User: The target is the transcriptional activator protein LysR from Pseudomonadota.

Target sequence: MKLRHLEIFYAVMTCGSLSRAAEALNISQPAASKALKSAEMRLGFTLFQRVRGKLLPTSEAITLFEKAQSIYQDLDNLRLLADNLARDPRAKITLGWSAKPGG

Starting antibody Fv, with heavy (HC) and light (LC) chains each numbered sequentially: VH: EVQLVQSGAEVKKPGESLKISCKGSGYSFNGFEIGWVRQMPGKGLEWMGMIMRFISKSYYSEKFKVQVTISADKSISTAYLQWSSLKASDTAMYYCARPGGPGTTYLGYWGQGTLVTVSS VL: DIVMTQTPLSLSVTPGQPASISCRSSQSLLDSDGNTVLHWYLQKPGQSPQLLIYEVSNRASGVPDRFSGSGSGTDFTLKISRVEAEDVGVYYCMQTLTTISTFGQGTKVEIK

Modelled complex:
Amino acid sequence: MKLRHLEIFYAVMTCGSLSRAAEALNISQPAASKALKSAEMRLGFTLFQRVRGKLLPTSEAITLFEKAQSIYQDLDNLRLLADNLARDPRAKITLGWSAKPGG
Amino acid sequence: EVQLVQSGAEVKKPGESLKISCKGSGYSFNGFEIGWVRQMPGKGLEWMGMIMRFISKSYYSEKFKVQVTISADKSISTAYLQWSSLKASDTAMYYCARPGGPGTTYLGYWGQGTLVTVSS
Amino acid sequence: DIVMTQTPLSLSVTPGQPASISCRSSQSLLDSDGNTVLHWYLQKPGQSPQLLIYEVSNRASGVPDRFSGSGSGTDFTLKISRVEAEDVGVYYCMQTLTTISTFGQGTKVEIK
């Protein structure tokens, strides 16, 4: 499963619907639907099923979502670390002049 | 068990700022939106807005979009409702709420409410 | 914002009698997933609101089966088959179709 497929799945689970997820990701609803279908094909199981006309997450989707929450927590932590490294005054002092990468 | 615990009652004067909080526990905070609902004394429920945790973006009812700021701190599982300058008409009960489960949009869990009183 | 209109706004009911509350939306609440995102809440005196019915007709956990919801499109109904003293409070419909949600005005139910 590609990271893009995980993103659309996670967005649907957190936003509550495909249309709200599409809005959140700034993509069209047909594109979001296609991406979600592609994710199911790659996984080999469905993430959503119709029960009496309503689209509901499967038990596999709930399990996958719980693990995905941990992954997205770690991604947020990585972004915060990267932001802190970019603004770290010690990185500039260590390099001996402005605009050196790294730390 | 899922819980939303709000900060305590506030008594303020017009023109003062205020930030009230809603702390989530018993679930992965970043996996769910947090909504805010106002109830003026003797009046009905008004949906104010929400923050989508995944993208850290806030959405507001037209009535409230310039009146309040909705934010969150992921590291302490807390959402906030904030005024820069309170008015007497901001006197109300304020509830936070979250969806009932993954892939749902209805508000299944509610905080206990925070009473805000704004008077001279 | 989607306008939600409840009728009646107040209802006085003899215990054991049925009650019916109507909710109308300014546009269809059917989303692209085939779900109709109309929900009902009860606020008992002095309490936070609580979910009764989600997505038109599904009872929330612990909600007695005397509560039922129906409707489609823009017209929805909450029914209480036999009103009990514990059902007193204000009932609200709510829509969650887009990122902007709205409540109805509320229907106060009292025992006479």
């Amino acid at each position: 499963m590609k990271l893009r497929h995980l993103e659309i799945f996670y967005a649907v689970m957190t936003c509550g619907s495909l249309s709200r997820a599409a809005e959140a990701l700034n993509i069209s609803q047909p594109a979001a639907s296609k991406a979600l279908k592609s994710a199911e094909m790659r996984l080999g199981f469905t993430l959503f099923q119709r029960v009496r006309g309503k689209l509901l997450p499967t038990s596999e989707a709930i399990t996958l979502f719980e693990k995905a929450q941990s992954i997205y927590q770690d991604l947020d932590n990585l972004r915060l670390l990267a932001d802190n490294l970019a603004r770290d005054p010690r990185a500039k002092i260590t390099l001996g002049w402005s605009a050196k990468p790294g730390g | 068990e899922v819980q939303l615990v709000q900060s305590g009652a506030e008594v303020k004067k017009p023109g003062e700022s205020l930030k009230i909080s809603c702390k989530g526990s018993g679930y992965s905070f970043n996996g769910f939106e947090i909504g805010w609902v106002r109830q003026m004394p003797g009046k009905g429920l008004e949906w104010m807005g929400m923050i989508m945790r995944f993208i850290s973006k806030s959405y507001y009812s037209e009535k409230f979009k310039v009146q309040v700021t909705i934010s969150a701190d992921k590291s302490i599982s807390t959402a906030y409702l904030q005024w820069s300058s309170l008015k007497a008409s901001d006197t109300a009960m304020y509830y936070c709420a979250r969806p009932g489960g993954p892939g749902t949009t209805y508000l299944g869990y509610w905080g206990q409410g925070t009473l805000v009183t704004v008077s001279s | 914002d989607i306008v939600m209109t409840q009728t009646p706004l107040s209802l006085s009911v003899t215990p054991g009698q049925p009650a019916s509350i109507s909710c109308r939306s300014s546009q269809s609440l059917l989303d692209s997933d085939g779900n109709t995102v109309l929900h009902w809440y009860l606020q008992k005196p002095g309490q936070s609101p609580q979910l009764l019915i989600y997505e038109v007709s599904n009872r929330a956990s612990g909600v007695p089966d005397r509560f039922s919801g129906s409707g489609s499109g823009t017209d929805f109904t909450l029914k209480i088959s036999r009103v009990e003293a514990e059902d007193v409070g204000v009932y609200y419909c709510m829509q969650t179709l887009t990122t902007i949600s709205t409540f109805g005005q509320g229907t106060k139910v009292e025992i006479k």

All structures and effects discussed here are computed predictions, untested by experiment.

What does HC Thr104Glu do?

Reply: The modelled interaction gets weaker. This CDR-H3 residue only grazes target Gly16 as either threonine or glutamate, so the contacts don't explain the loss. The starting design remains the current lead.

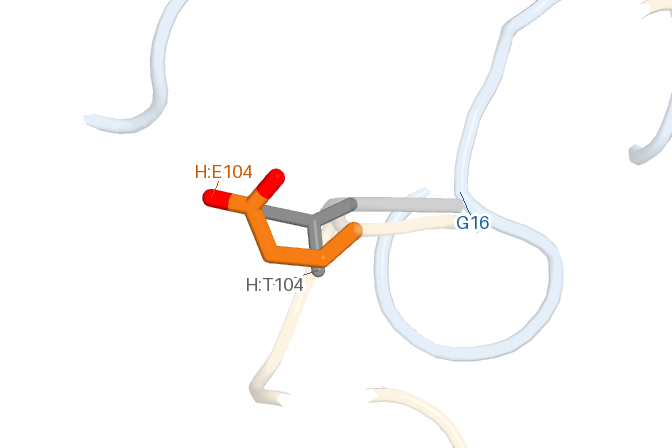
HC Thr104Glu beside target Gly16, with the old side chain gray, the new one orange and the target blue. Here and below, any dashes link polar atoms that lie close in one sampled model; the text counts only contacts that most of the models share.

User: What about LC Thr99Leu?

Reply: That gives a predicted gain and becomes the current lead. Threonine in CDR-L3 hydrogen-bonds to target Glu23 and rests against it. Leucine bonds to Glu23 through its backbone and spreads across target Arg20, Glu23 and Ala24. The larger nonpolar side chain probably suits alanine and the hydrocarbon stems of the two charged residues.

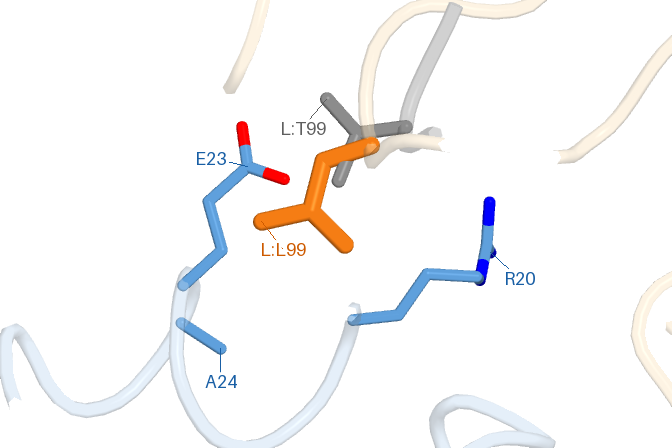
LC Thr99Leu with target Arg20, Glu23 and Ala24.

User: And HC Gly31His, HC Pro102Ser and LC Thr98Asp together?

Reply: The predicted loss is large. Serine keeps proline's contact with target Phe65 but drops Ile62, and HC Ser28 leaves target Gln69. HC position 31 still only skims the surface, LC position 98 retains its backbone bond to target Arg20, and LC Ser32 gains one to target Arg50. Reduced nonpolar packing may contribute, but no single change can be blamed.

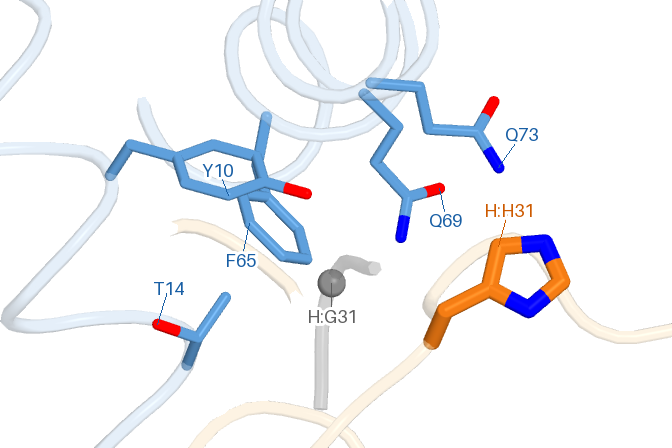
HC Gly31His with target Tyr10, Thr14, Phe65, Gln69 and Gln73.

User: How does HC Lys57His fare with LC Thr96Tyr and LC Leu97Trp?

Reply: The modelled interaction gets much weaker. In the current lead, the LC Thr96 backbone bonds to target Arg20, while the other two residues make only glancing contact. Two bulky rings might disturb CDR-L3, but the variant cannot be placed reliably, so its contacts are unknown.

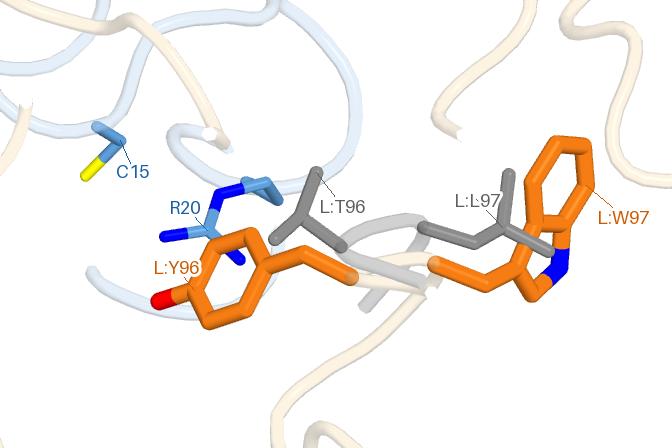
LC Leu97Trp and Thr96Tyr overlaid on the earlier design's pose, with target Cys15 and Arg20.

User: What happens with HC Gly103Gln, LC Asp33Gln and LC Thr98Ala?

Reply: Together they bring a predicted loss. All three positions keep their hydrogen bonds. HC Gln103 adds packing against target Met13, Gly16, Phe48 and Pro57, and LC Gln33 against target Leu18, while HC Tyr59 replaces HC Ile55 at target Ala24. These contacts offer no clear cause.

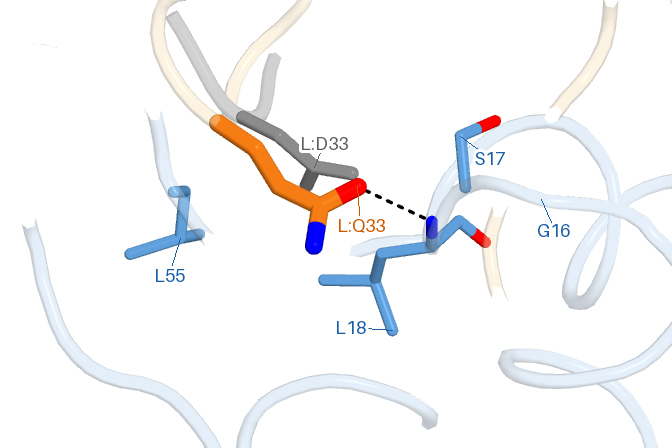
LC Asp33Gln with target Gly16, Ser17, Leu18 and Leu55.

User: What about HC Ser28His, HC Glu33Trp and LC Asp31Asn?

Reply: The modelled interaction gets stronger, and all three enter the current lead. In CDR-H1, position 33 trades a salt bridge with target Arg20 for a hydrogen bond to the target Thr14 backbone. HC position 28 stays against target Gln69, LC position 31 remains peripheral, and HC Tyr59 gains contact with target Ala24. The salt bridge appears dispensable, though the credit belongs to the group.

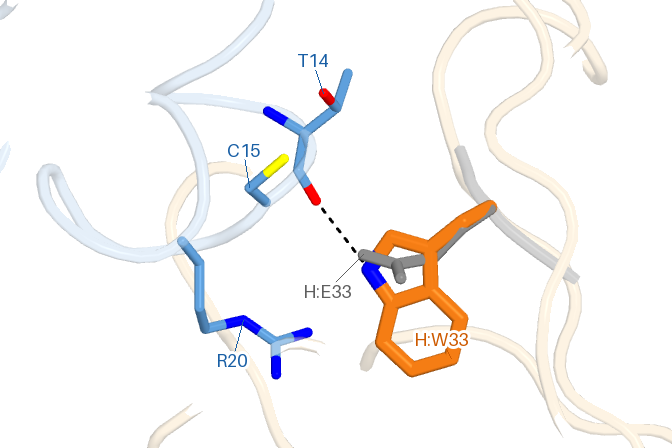
HC Glu33Trp with target Thr14, Cys15 and Arg20.

User: And HC Gly31Trp with LC Leu99Asn and LC Ser101Lys?

Reply: This variant shows a large predicted loss. Beforehand, HC Gly31 and LC Ser101 only brush the target, while LC Leu99 lies across target Arg20, Glu23 and Ala24. Crowding at the glycine site or losing leucine's packing could matter, but there is no dependable pose to check.

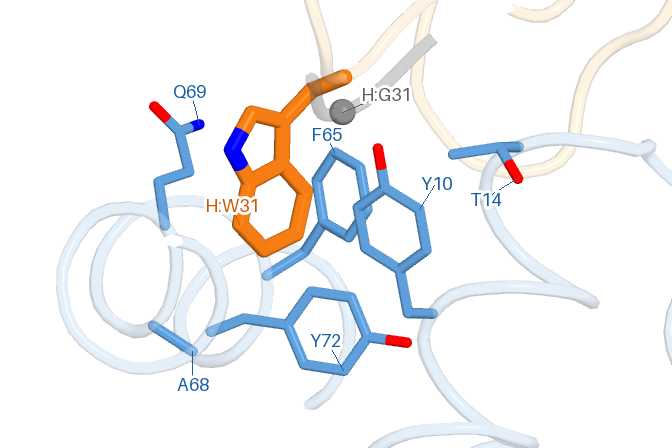
HC Gly31Trp with target Tyr10, Thr14, Phe65, Ala68, Gln69 and Tyr72.

User: What does HC His28Asn do?

Reply: The predicted strength is about the same, so the current lead keeps histidine. Both residues sit against target Gln69. Asparagine adds a hydrogen bond to its backbone, without evident benefit.

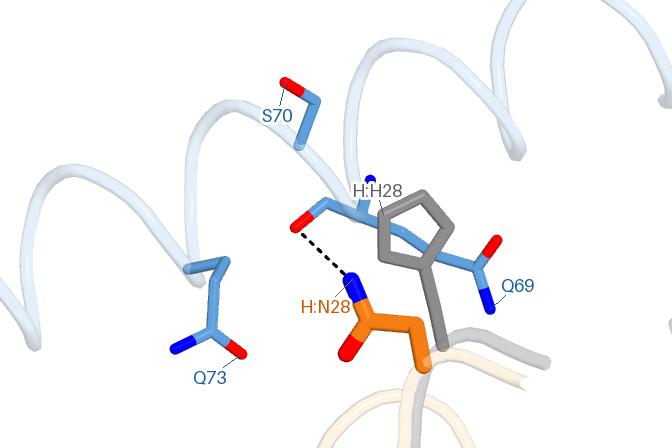
HC His28Asn with target Gln69, Ser70 and Gln73.

User: How about HC Thr105Leu?

Reply: It weakens the modelled interaction. Threonine in CDR-H3 lies against target Gly16 and Arg20, and leucine also reaches Ser17. Its longer shape, branching farther from the backbone, may fit this spot less well.

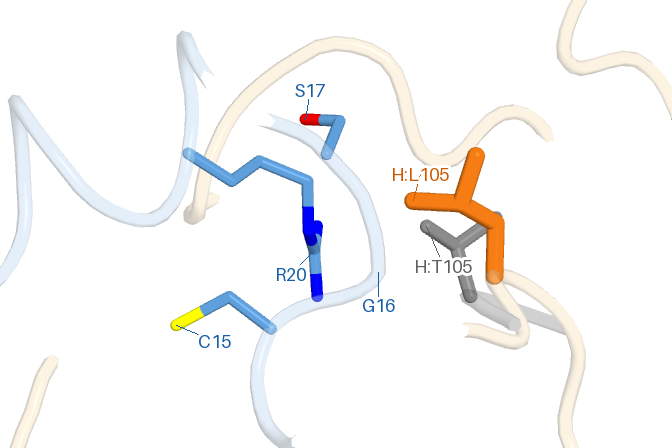
HC Thr105Leu with target Cys15, Gly16, Ser17 and Arg20.

User: And HC Thr105Ile?

Reply: The prediction is essentially unchanged, and threonine stays. Isoleucine makes the same contacts with target Gly16 and Arg20. Both side chains branch at the beta carbon, suggesting that shape matters more here than the hydroxyl.

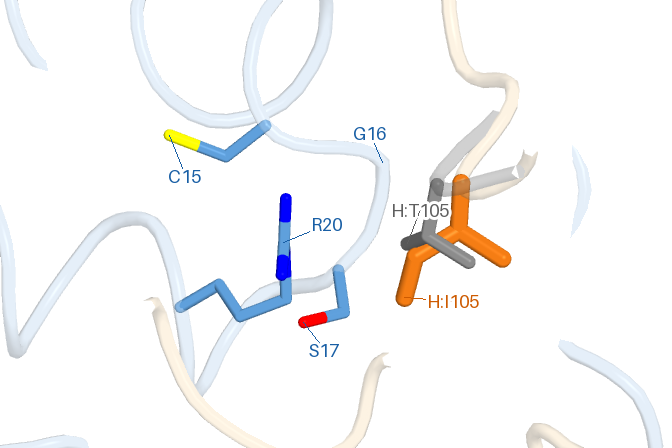
HC Thr105Ile with target Cys15, Gly16, Ser17 and Arg20.

User: What happens with HC Gly103Glu?

Reply: The result is a predicted loss. Glutamate preserves the backbone bond to target Met13 and adds packing on Met13, Gly16 and Pro57. Elsewhere, HC Ile55 gains target Leu25 and HC Pro102 loses target Ile62. Placing a charge in these largely nonpolar surroundings may cost more than the packing returns.

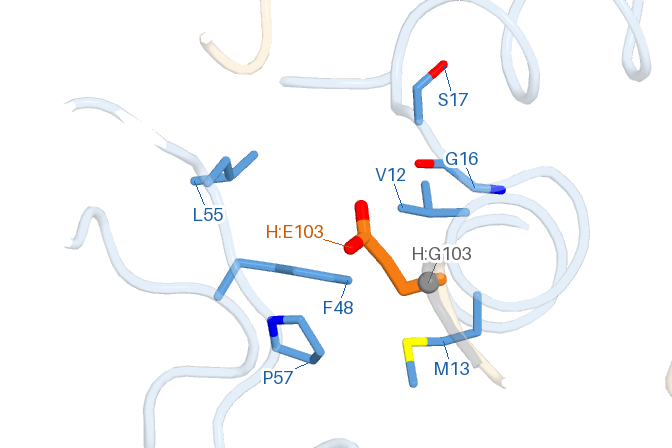
HC Gly103Glu with target Met13, Gly16, Phe48, Leu55 and Pro57.

User: What about HC Phe32Asn, HC Pro102Gly and LC Asp33Glu?

Reply: The modelled interaction gets weaker. Glycine gives up proline's packing on target Ile62 and Phe65. LC Glu33 rests on target Leu18 instead of Ser17 and loses a backbone bond to Leu55. HC position 32 remains marginal, although its neighbours gain contacts with target Thr14. Either the glycine or the glutamate could be costly, but their effects aren't separated.

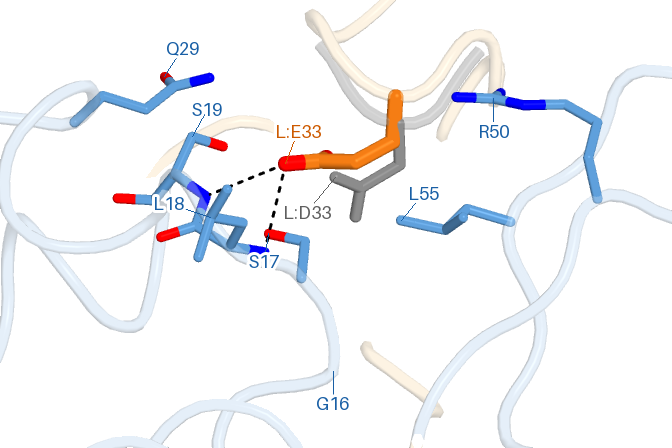
LC Asp33Glu with target Ser17, Leu18, Arg50 and Leu55.

User: And HC Ile34Phe, HC Pro102Ser and HC Thr105Ile?

Reply: A loss is predicted. Position 34 has no stable target contact either way, Ile105 keeps threonine's contacts, and HC Ile55 gains target Leu25. Ser102 again loses target Ile62. Since Thr105Ile alone is neutral, suspicion falls on the missing proline or an indirect effect of Phe34.

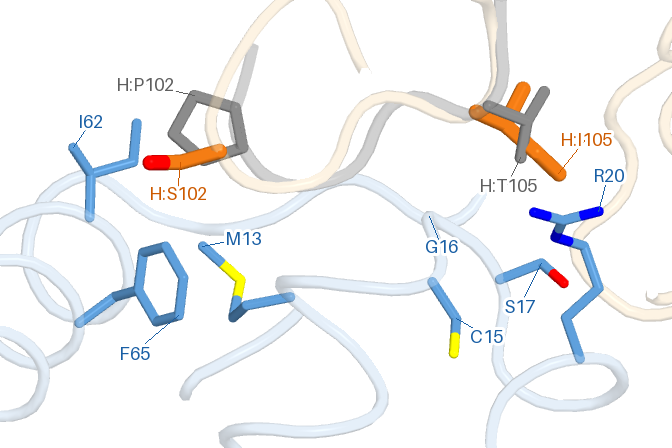
HC Thr105Ile and Pro102Ser with target Gly16, Arg20, Ile62 and Phe65.

User: How does HC Thr105Tyr fare?

Reply: The modelled interaction is weaker than the current lead's. Like leucine, tyrosine extends beyond target Gly16 and Arg20 to Ser17, while HC Ile55 picks up target Leu25. This supports a preference for a compact, beta-branched residue at 105.

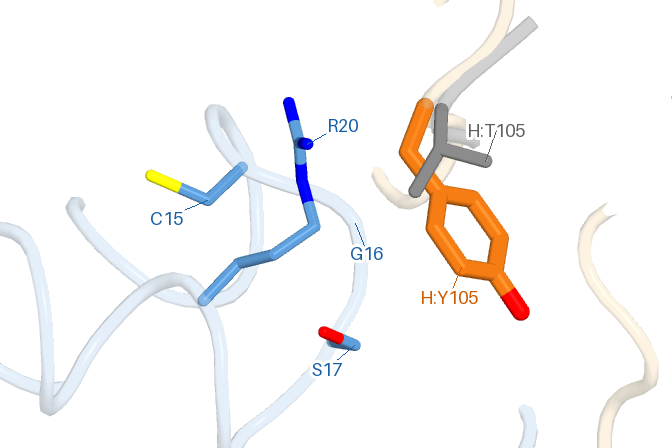
HC Thr105Tyr with target Cys15, Gly16, Ser17 and Arg20.

User: What does HC Gly103Tyr do?

Reply: It brings a predicted gain and joins the current lead. Tyrosine keeps glycine's backbone bond to target Met13, nestles among Val12, Met13, Gly16, Phe48, Leu55 and Pro57, and hydrogen-bonds to the Leu55 backbone. LC Ser32 gains a bond to target Arg50, though HC Pro102 loses target Ile62. An uncharged ring with a polar tip seems to suit this hydrophobic patch better than glutamate does.

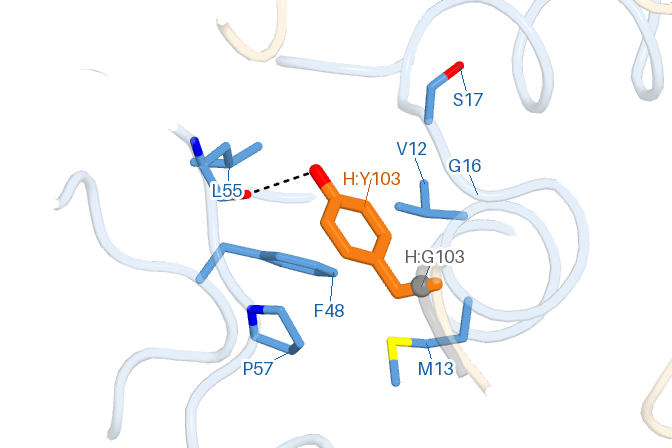
HC Gly103Tyr with target Val12, Met13, Gly16, Phe48, Leu55 and Pro57.

User: And HC Asn30Thr?

Reply: The modelled strength holds about level, so asparagine stays. Its hydrogen bond to target Asp76 gives way to bonds with Tyr10 and packing on Tyr72. Other HC residues add contacts with target Tyr10, Thr14 and Leu80, but the exchange appears to balance out.

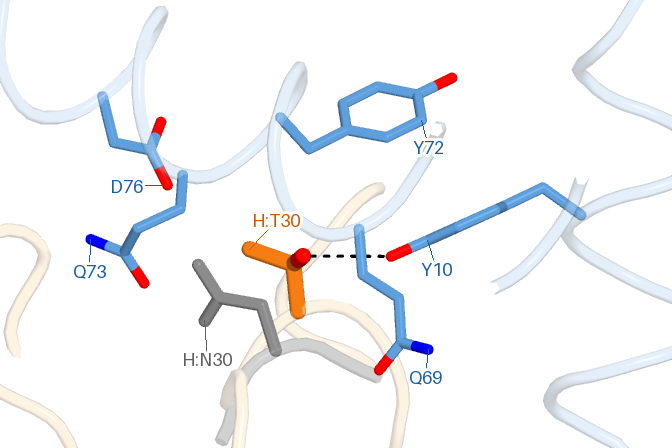
HC Asn30Thr with target Tyr10, Tyr72 and Asp76.

User: What about HC His28Thr, HC Arg53Pro and HC Tyr59Trp?

Reply: The modelled interaction gets stronger, making this the current lead. Thr28 still meets target Gln69. In CDR-H2, position 53 has no lasting target contact before or after, and Trp59 stays against target Ala24 without tyrosine's hydrogen bond. HC Gly31 and Trp33 gain contacts with target Thr14, while HC Met52 shifts from target Ala24 to Ala11, which HC Phe54 releases. The loops may settle differently, but no change is isolated.

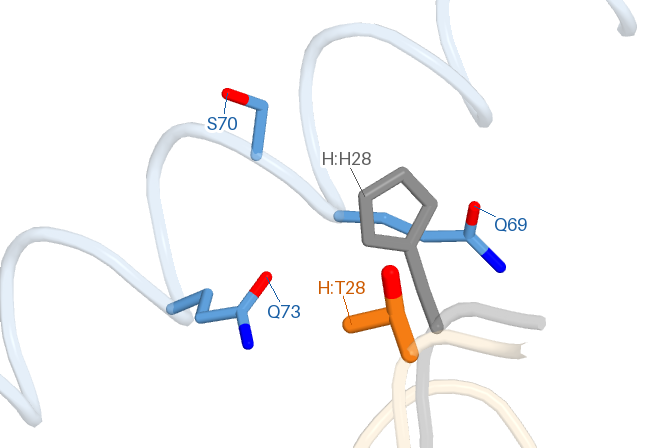
HC His28Thr with target Gln69, Ser70 and Gln73.

User: Which design is best overall?

Reply: The current lead, with a large predicted gain over the start. It carries HC Ser28Thr, Glu33Trp, Arg53Pro, Tyr59Trp and Gly103Tyr, plus LC Asp31Asn and Thr99Leu, and its interface is modelled with confidence.

Final sequence: VH: EVQLVQSGAEVKKPGESLKISCKGSGYTFNGFWIGWVRQMPGKGLEWMGMIMPFISKSWYSEKFKVQVTISADKSISTAYLQWSSLKASDTAMYYCARPGGPYTTYLGYWGQGTLVTVSS VL: DIVMTQTPLSLSVTPGQPASISCRSSQSLLNSDGNTVLHWYLQKPGQSPQLLIYEVSNRASGVPDRFSGSGSGTDFTLKISRVEAEDVGVYYCMQTLTLISTFGQGTKVEIK

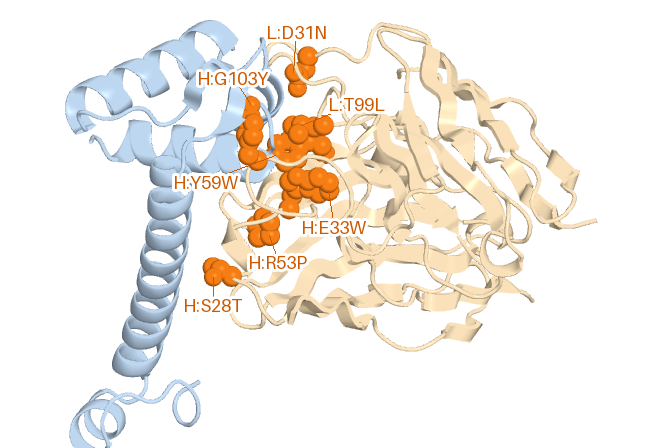
The whole final complex, with the target pale blue, the binder pale orange and side chains that differ from the start as orange spheres.

User: What does this target want from a binder?

Reply: The predictions most clearly favor tyrosine at HC 103, against the patch around target Met13, Phe48 and Leu55, and leucine at LC 99, across target Arg20, Glu23 and Ala24. HC 105 suits threonine or isoleucine.

Grouped changes give less direct support to HC Trp33 at target Thr14, HC Pro102 at target Ile62 and Phe65, and LC Asp33 bonding to target Leu18, Arg50 and Leu55. Nonpolar HC Met52, Phe54, Ile55 and Trp59 supply further packing, while HC 28 and 30 tolerate some polar substitutions.

The predictions disfavor glutamate at HC 103 or 104, leucine or tyrosine at HC 105 and, less certainly, bulky rings at HC 31 or LC 96 and 97. Added contact appears to help only where shape and polarity also match.